# Tuning a nanobody against a Hoeflea olei surface antigen domain

The starting design was a nanobody directed at a surface antigen domain-containing protein from Hoeflea olei. All structures and outcomes here come from computer predictions rather than lab experiments.

Target sequence: MSALTIDDSTTGAITPLSADSEIQSDSTVIRDLVGALGQAGMAEPQPWSNTLTGSAGVIGGVTAVADGARACRQFRTTRHSYDGVGMFEGRVCQRPDGGWDLLNFDRIGA

Starting nanobody: QVQLVESGGGLVQPGRSLRLSCAASGYTGRFLLMAWYRQAPGKQRELVASILSGGTTGYADSVKGRFTISRDNGKNTVYLQMNSLKPEDTAVYYCNVDVDNYWGQGTQVTVSS

Computed backbone of the complex, before any changes:
């Protein structure tokens, strides 16, 4: 196992596994895209790609949800990577400064 | 009013092949993604294969090397060529486009001796 394939921290990776590092990188691309969507864009499927990992996919099912006073968005996306395809779901919530936090990014359906 | 119609399912013996088709009607655009999912009895629906509009494909580990997804953008049709079928491939196969927007009715695939 190399540094790319090892998550040395069970609570937060400094040296994640290779596959986990790519998923984390892809999740950042997806977070930023979902956060930047306007209302019309949330109603449409959105393609994404990550040149650092070679991954790509299509985001869909973006819905506005509330988490107390925070504006949040729930989404699902395919993720096409060198090792296959998967479905992921996640939630992003807006910070007071206008940026977005990704609260979760979980593989679903396998 | 997009409608998806799957076809090509059936009962086959292990080791045989089937080709599934899904035709979309009621839409003149081009889908960003076309995909096949399957659901076996008592199990959650799982993504089997998908193909992006640019031609990039992806497969679940359980079907790699045996299944091939393709699409005809001129007909808004997606295909799944299923070779070397196994009993564990038994499921209802569903066509999907553009992640959670449109789904077909499903076609049954049964692999049994």

Numbering runs sequentially along each chain, not by an antibody scheme. Every mutation was made in the nanobody.

The nanobody sat mainly against the target's strands and adjoining loops. In CDR1, L32 lay against target P45, P47 and V58, and L33 against V58 and T78. In CDR2, S50 hydrogen-bonded to target H80, L52 rested on that histidine, and Y59 formed a backbone-to-backbone hydrogen bond with target V85.

In CDR3, D98 touched target P45, while V99 met V58, G60, R76 and M87. From the framework, Y37 contacted target M87, L47 covered V85 and G86, and K64 hydrogen-bonded to the backbone of D83.

## 1. L32→T

L32→T was likely a large setback relative to the starting design. The CDR1 leucine had covered target P45, P47 and V58, but the mutant could not be placed reliably on the target. Threonine is shorter, polar and branched near the backbone, so it probably covered this nonpolar patch poorly.

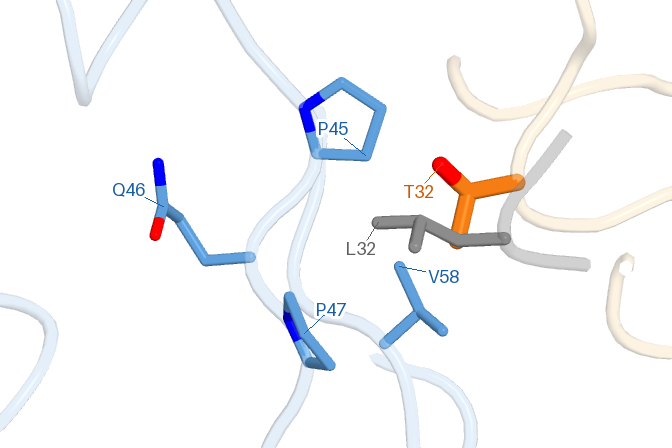
L32→T beside target P45, P47 and V58, with the old side chain gray, the new one orange and target residues blue. In every panel, a dashed line is a polar contact in that particular model; the description keeps to bonds found in a majority of the models.

## 2. L32→I and L52→V

Modeling suggested that L32→I with L52→V greatly loosened binding versus the starting design. The leucines had met the target's P45 patch and H80, respectively, and no dependable pose remained. Both replacements are hydrophobic but branch closer to the backbone, so shape may have mattered. Neither could be blamed individually.

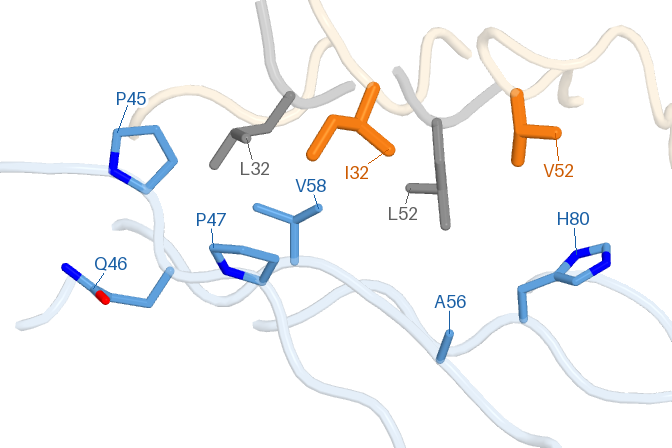
L32→I and L52→V near target P45, P47, V58 and H80.

## 3. L33→Y

Introduced into the starting design, L33→Y produced a large predicted loss in binding. The leucine had rested on target V58 and T78, whereas the mutant had no clear placement. A bulky aromatic ring was probably too much for the space against these strands.

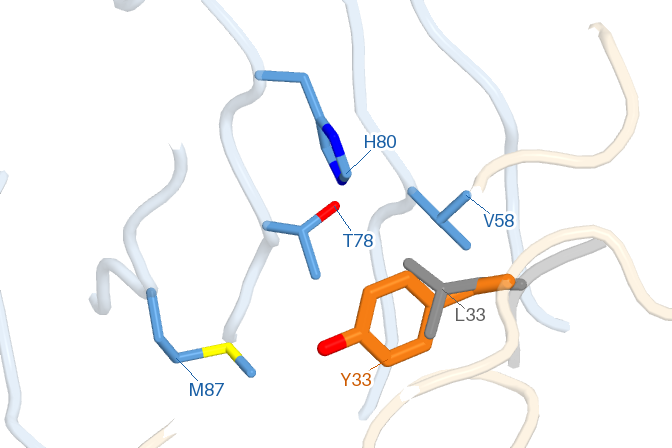
L33→Y near target V58, T78 and H80.

## 4. L32→K and Y59→F

L32→K with Y59→F was likely a wash, and the starting design was retained. K32 kept the leucine's contacts with target P45, P47 and V58, plausibly because lysine's long hydrocarbon stem can lie on a nonpolar surface. F59 only grazed target G84 and V85, without the earlier backbone hydrogen bond. Offsetting effects could not be excluded.

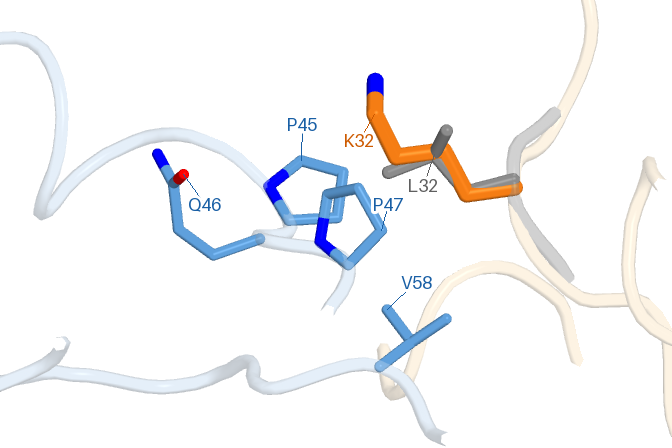
L32→K against target P45, P47 and V58.

## 5. D98→Q

The modeled complex suggested that D98→Q bound far more weakly than the starting design. Glutamine still touched target P45, but neighboring V99 lost its contact with target R76. The shorter, charged aspartate may have helped shape CDR3, although the contacts alone hardly explained so large a drop.

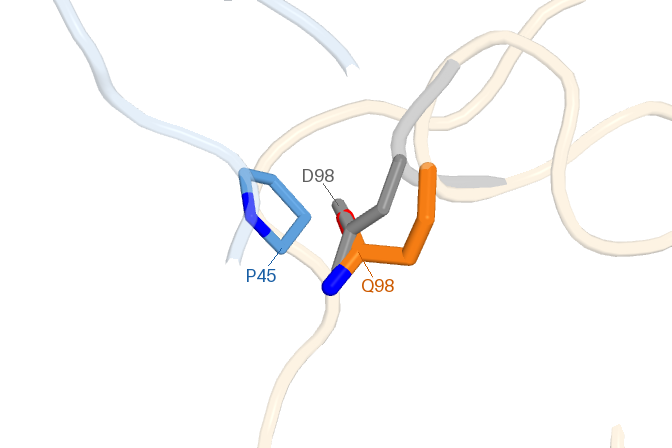
D98→Q beside target P45.

## 6. L52→H

Placed in the starting design, L52→H caused a steep fall in predicted binding. Leucine had offered target H80 a pliable, nonpolar surface, and the mutant found no convincing pose. A rigid, polar ring was apparently a poor substitute.

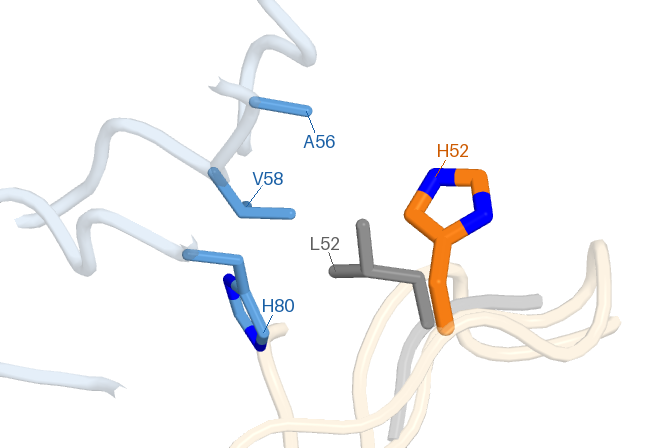
L52→H, laid onto the earlier design's pose, near target A56, V58 and H80.

## 7. D98→W

D98→W was probably a major setback against the starting design. In place of the aspartate's contact with target P45, the prediction left the whole binding arrangement uncertain. Like glutamine, tryptophan added size and removed a negative charge, either of which might have disturbed CDR3.

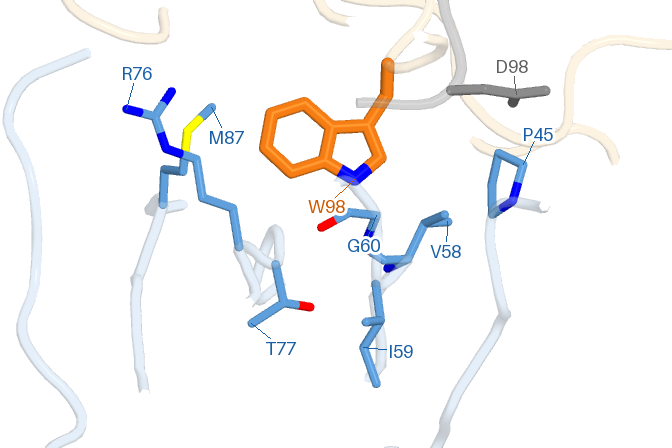
D98→W near target P45, V58, G60 and R76.

## 8. T56→R

Modeling indicated that T56→R tightened binding over the starting design, and this mutant became the best design so far. The CDR2 threonine had made no consistent target contact. Arginine lay against target H80 and hydrogen-bonded to the backbones of target G54 and H80. Its length and hydrogen-bond donors probably let it reach carbonyl oxygens that threonine could not.

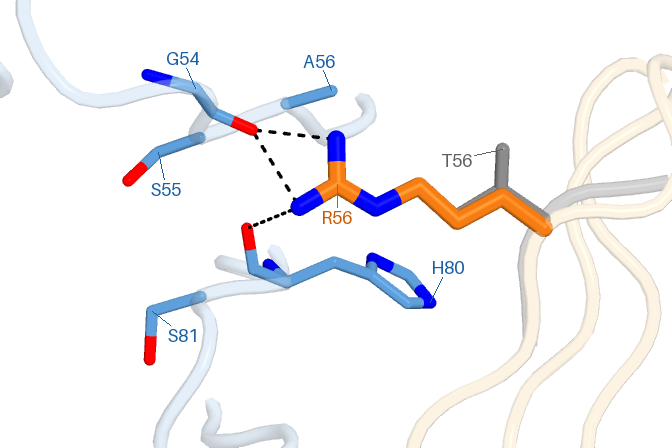
T56→R beside target G54, S55 and H80.

## 9. R56→S and N101→W

Added to the best design so far, R56→S and N101→W produced a predicted loss in binding. Serine gave up the arginine's contacts with target G54 and H80. In CDR3, tryptophan reached target P45 where asparagine had made no lasting contact, while V99 lost target M87. The new ring-on-proline contact apparently fell short of covering the losses.

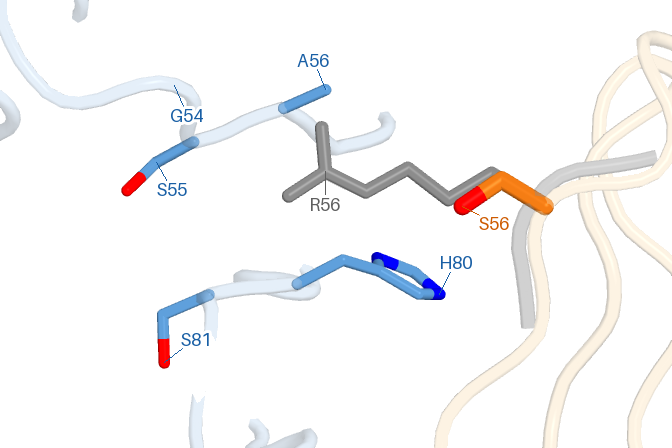
R56→S near target G54, S55 and H80.

## 10. L33→I and L52→Y

L33→I with L52→Y was likely far worse than the best design so far. The leucines had contacted target V58 and T78, and H80, respectively, and the mutant could not be positioned with confidence. Earlier branching at 33 or a large ring at 52 could have spoiled the fit, but the pair left that unresolved.

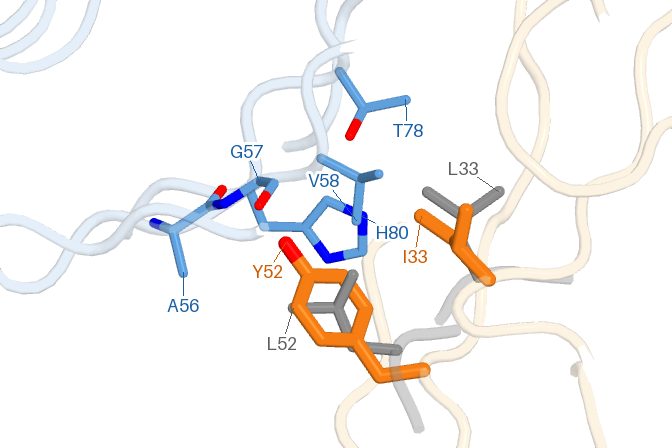
L33→I and L52→Y near target V58, T78 and H80.

## 11. T28→I and G58→A

The modeled complex suggested that T28→I with G58→A sharply weakened binding versus the best design so far. Position 28 in CDR1 had no regular target contact before or after. In CDR2, A58 pressed against target H80 and V85, which glycine had only brushed. That added contact may have been crowding, though the two mutations were not separated.

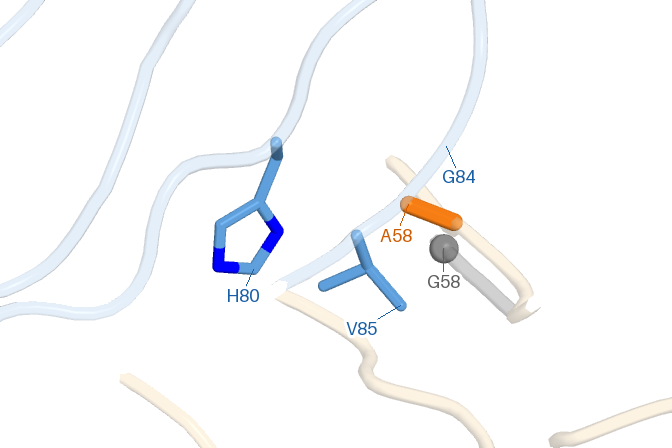
G58→A against target H80, G84 and V85.

## 12. Y59→Q

Introduced into the best design so far, Y59→Q produced no net change in predicted binding and was not kept. The hydrogen bond to target V85 survived, consistent with a backbone interaction needing no aromatic ring. Elsewhere, nanobody E46 gained contact with target G109, R56 lost its bond to the target H80 backbone, and V99 lost target M87.

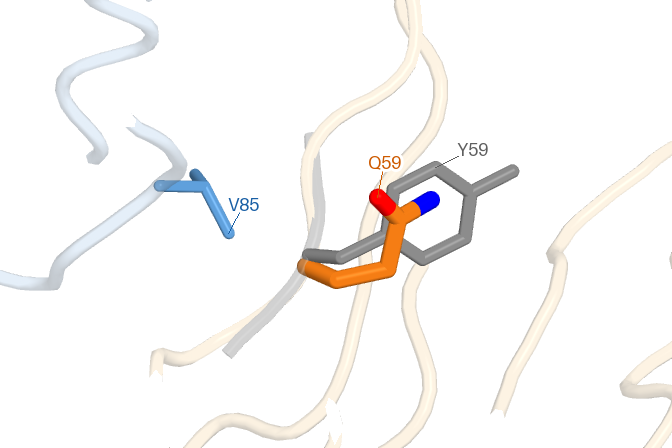
Y59→Q beside target V85.

## 13. R56→S

R56→S alone was likely a large setback from the best design so far. Serine barely reached target H80 and made neither of the arginine's backbone hydrogen bonds, supporting the value of a long side chain here. The milder loss in mutant 9 suggested that W101 had partly compensated there.

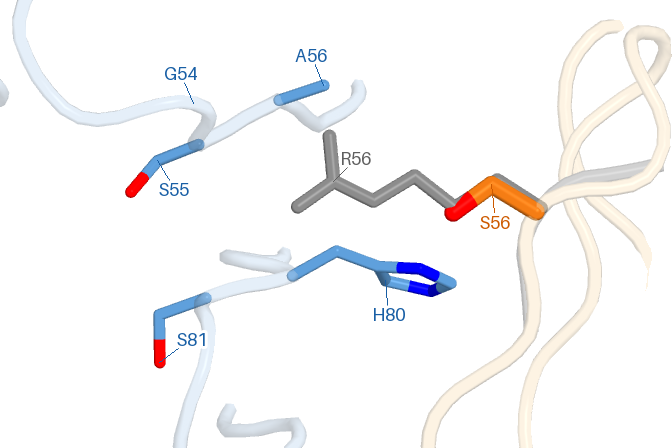
R56→S near target G54, A56 and H80.

## 14. G54→S and N101→R

Modeling suggested that G54→S with N101→R strengthened binding over the best design so far, and both mutations were carried forward. Nanobody position 54, in CDR2, had no persistent target contact either way. Unlike asparagine, R101 formed a salt bridge with target E44 and lay against P45, although V99 lost target M87. Pairing opposite charges was the more visible explanation, but a contribution from S54 remained possible.

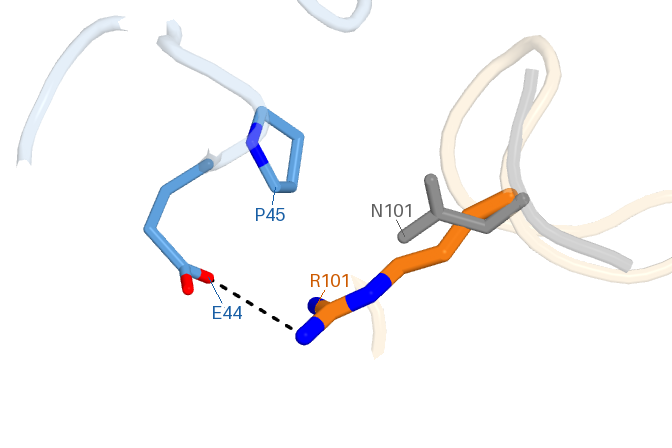
N101→R beside target E44 and P45.

## 15. L52→T

Made in the best design so far, L52→T brought a large loss in predicted binding. Threonine scarcely touched target H80, and R101 also lost its contact with target P45. Together with the histidine mutant, this suggested that position 52 needed leucine's combination of reach and nonpolar surface.

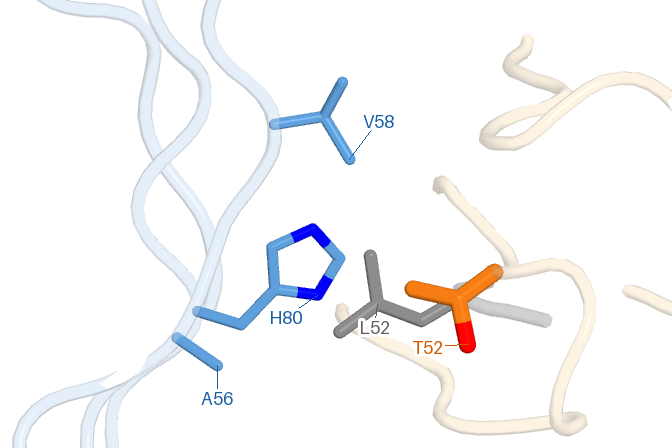
L52→T near target A56, V58 and H80.

## 16. G58→L

G58→L was probably a severe setback from the best design so far. Glycine had sat lightly against target H80 and V85, and with leucine no credible pose emerged. As the alanine mutant had hinted, there seemed to be little room for a side chain.

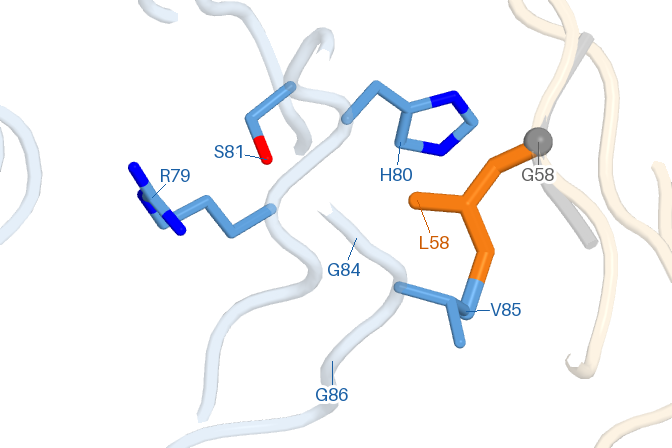
G58→L near target H80, G84 and V85.

## 17. G58→P

The prediction suggested that G58→P greatly loosened binding versus the best design so far. The glycine's light contact with target H80 and V85 again gave way to an uncertain placement. Proline adds bulk and restricts the backbone, which might also have disturbed the bond between neighboring Y59 and target V85.

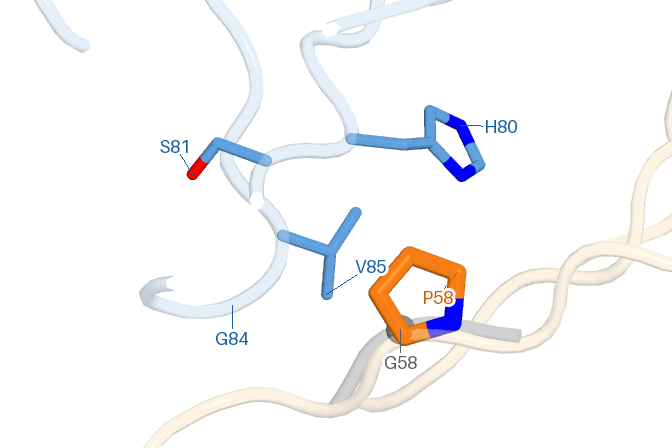
G58→P near target H80, S81 and V85.

## 18. L33→G

Introduced into the best design so far, L33→G produced a predicted gain in binding and was kept. Glycine only skimmed target V58 and gave up T78. However, S50 gained contact with target V85, and L52 with A56 and G57, while R56 lost its bond to the H80 backbone. Removing the leucine may have let CDR2 settle closer, a reading consistent with the poor results for tyrosine and, in a double mutant, isoleucine.

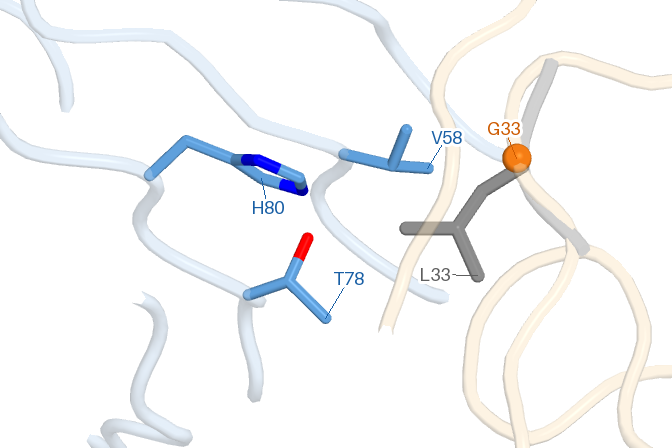
L33→G near target V58, T78 and H80.

## The final design

Mutant 18 was the best overall, carrying L33→G, G54→S, T56→R and N101→R. It was predicted to bind far better than the starting design, with a confidently modeled interface.

Final nanobody: QVQLVESGGGLVQPGRSLRLSCAASGYTGRFLGMAWYRQAPGKQRELVASILSSGRTGYADSVKGRFTISRDNGKNTVYLQMNSLKPEDTAVYYCNVDVDRYWGQGTQVTVSS

In this model, framework Y37 and R45 contacted target A110, and L47 formed a backbone hydrogen bond with target G109. In CDR3, D100 hydrogen-bonded to the backbone of target G61, and V99 again touched M87.

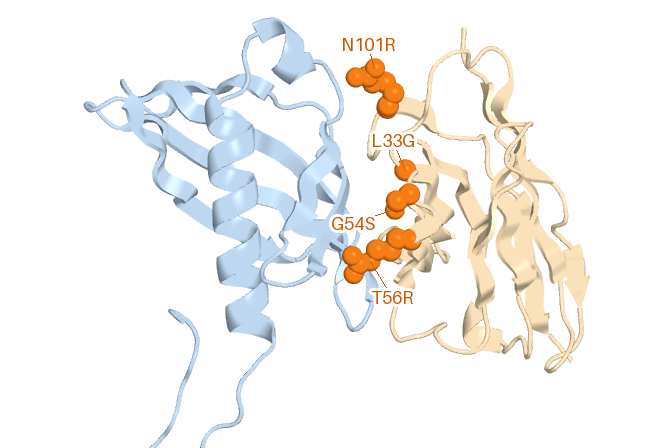
The final complex, with the target pale blue, the nanobody pale orange and side chains that differ from the start as orange spheres.

## What this target wants from a binder

Around target H80, the predictions favored leucine at nanobody position 52 and arginine at 56, whose reach extended to the target G54 backbone. S50 supplied a hydrogen bond to H80, though it was never varied. On the target's P45, P47 and V58 patch, they favored a side chain with hydrocarbon reach at 32: leucine, or possibly lysine.

In CDR3, they favored keeping aspartate at 98 and, on evidence from a double mutant, placing arginine at 101 opposite target E44. The unvaried V99 provided nonpolar contact. Position 59 bonded to target V85 through its backbone and tolerated glutamine.

The predictions also favored leaving space, with glycine at both 33 and 58. They argued against bulk at those positions, threonine at 32, polar replacements at 52, a short side chain at 56, and larger, uncharged residues at 98.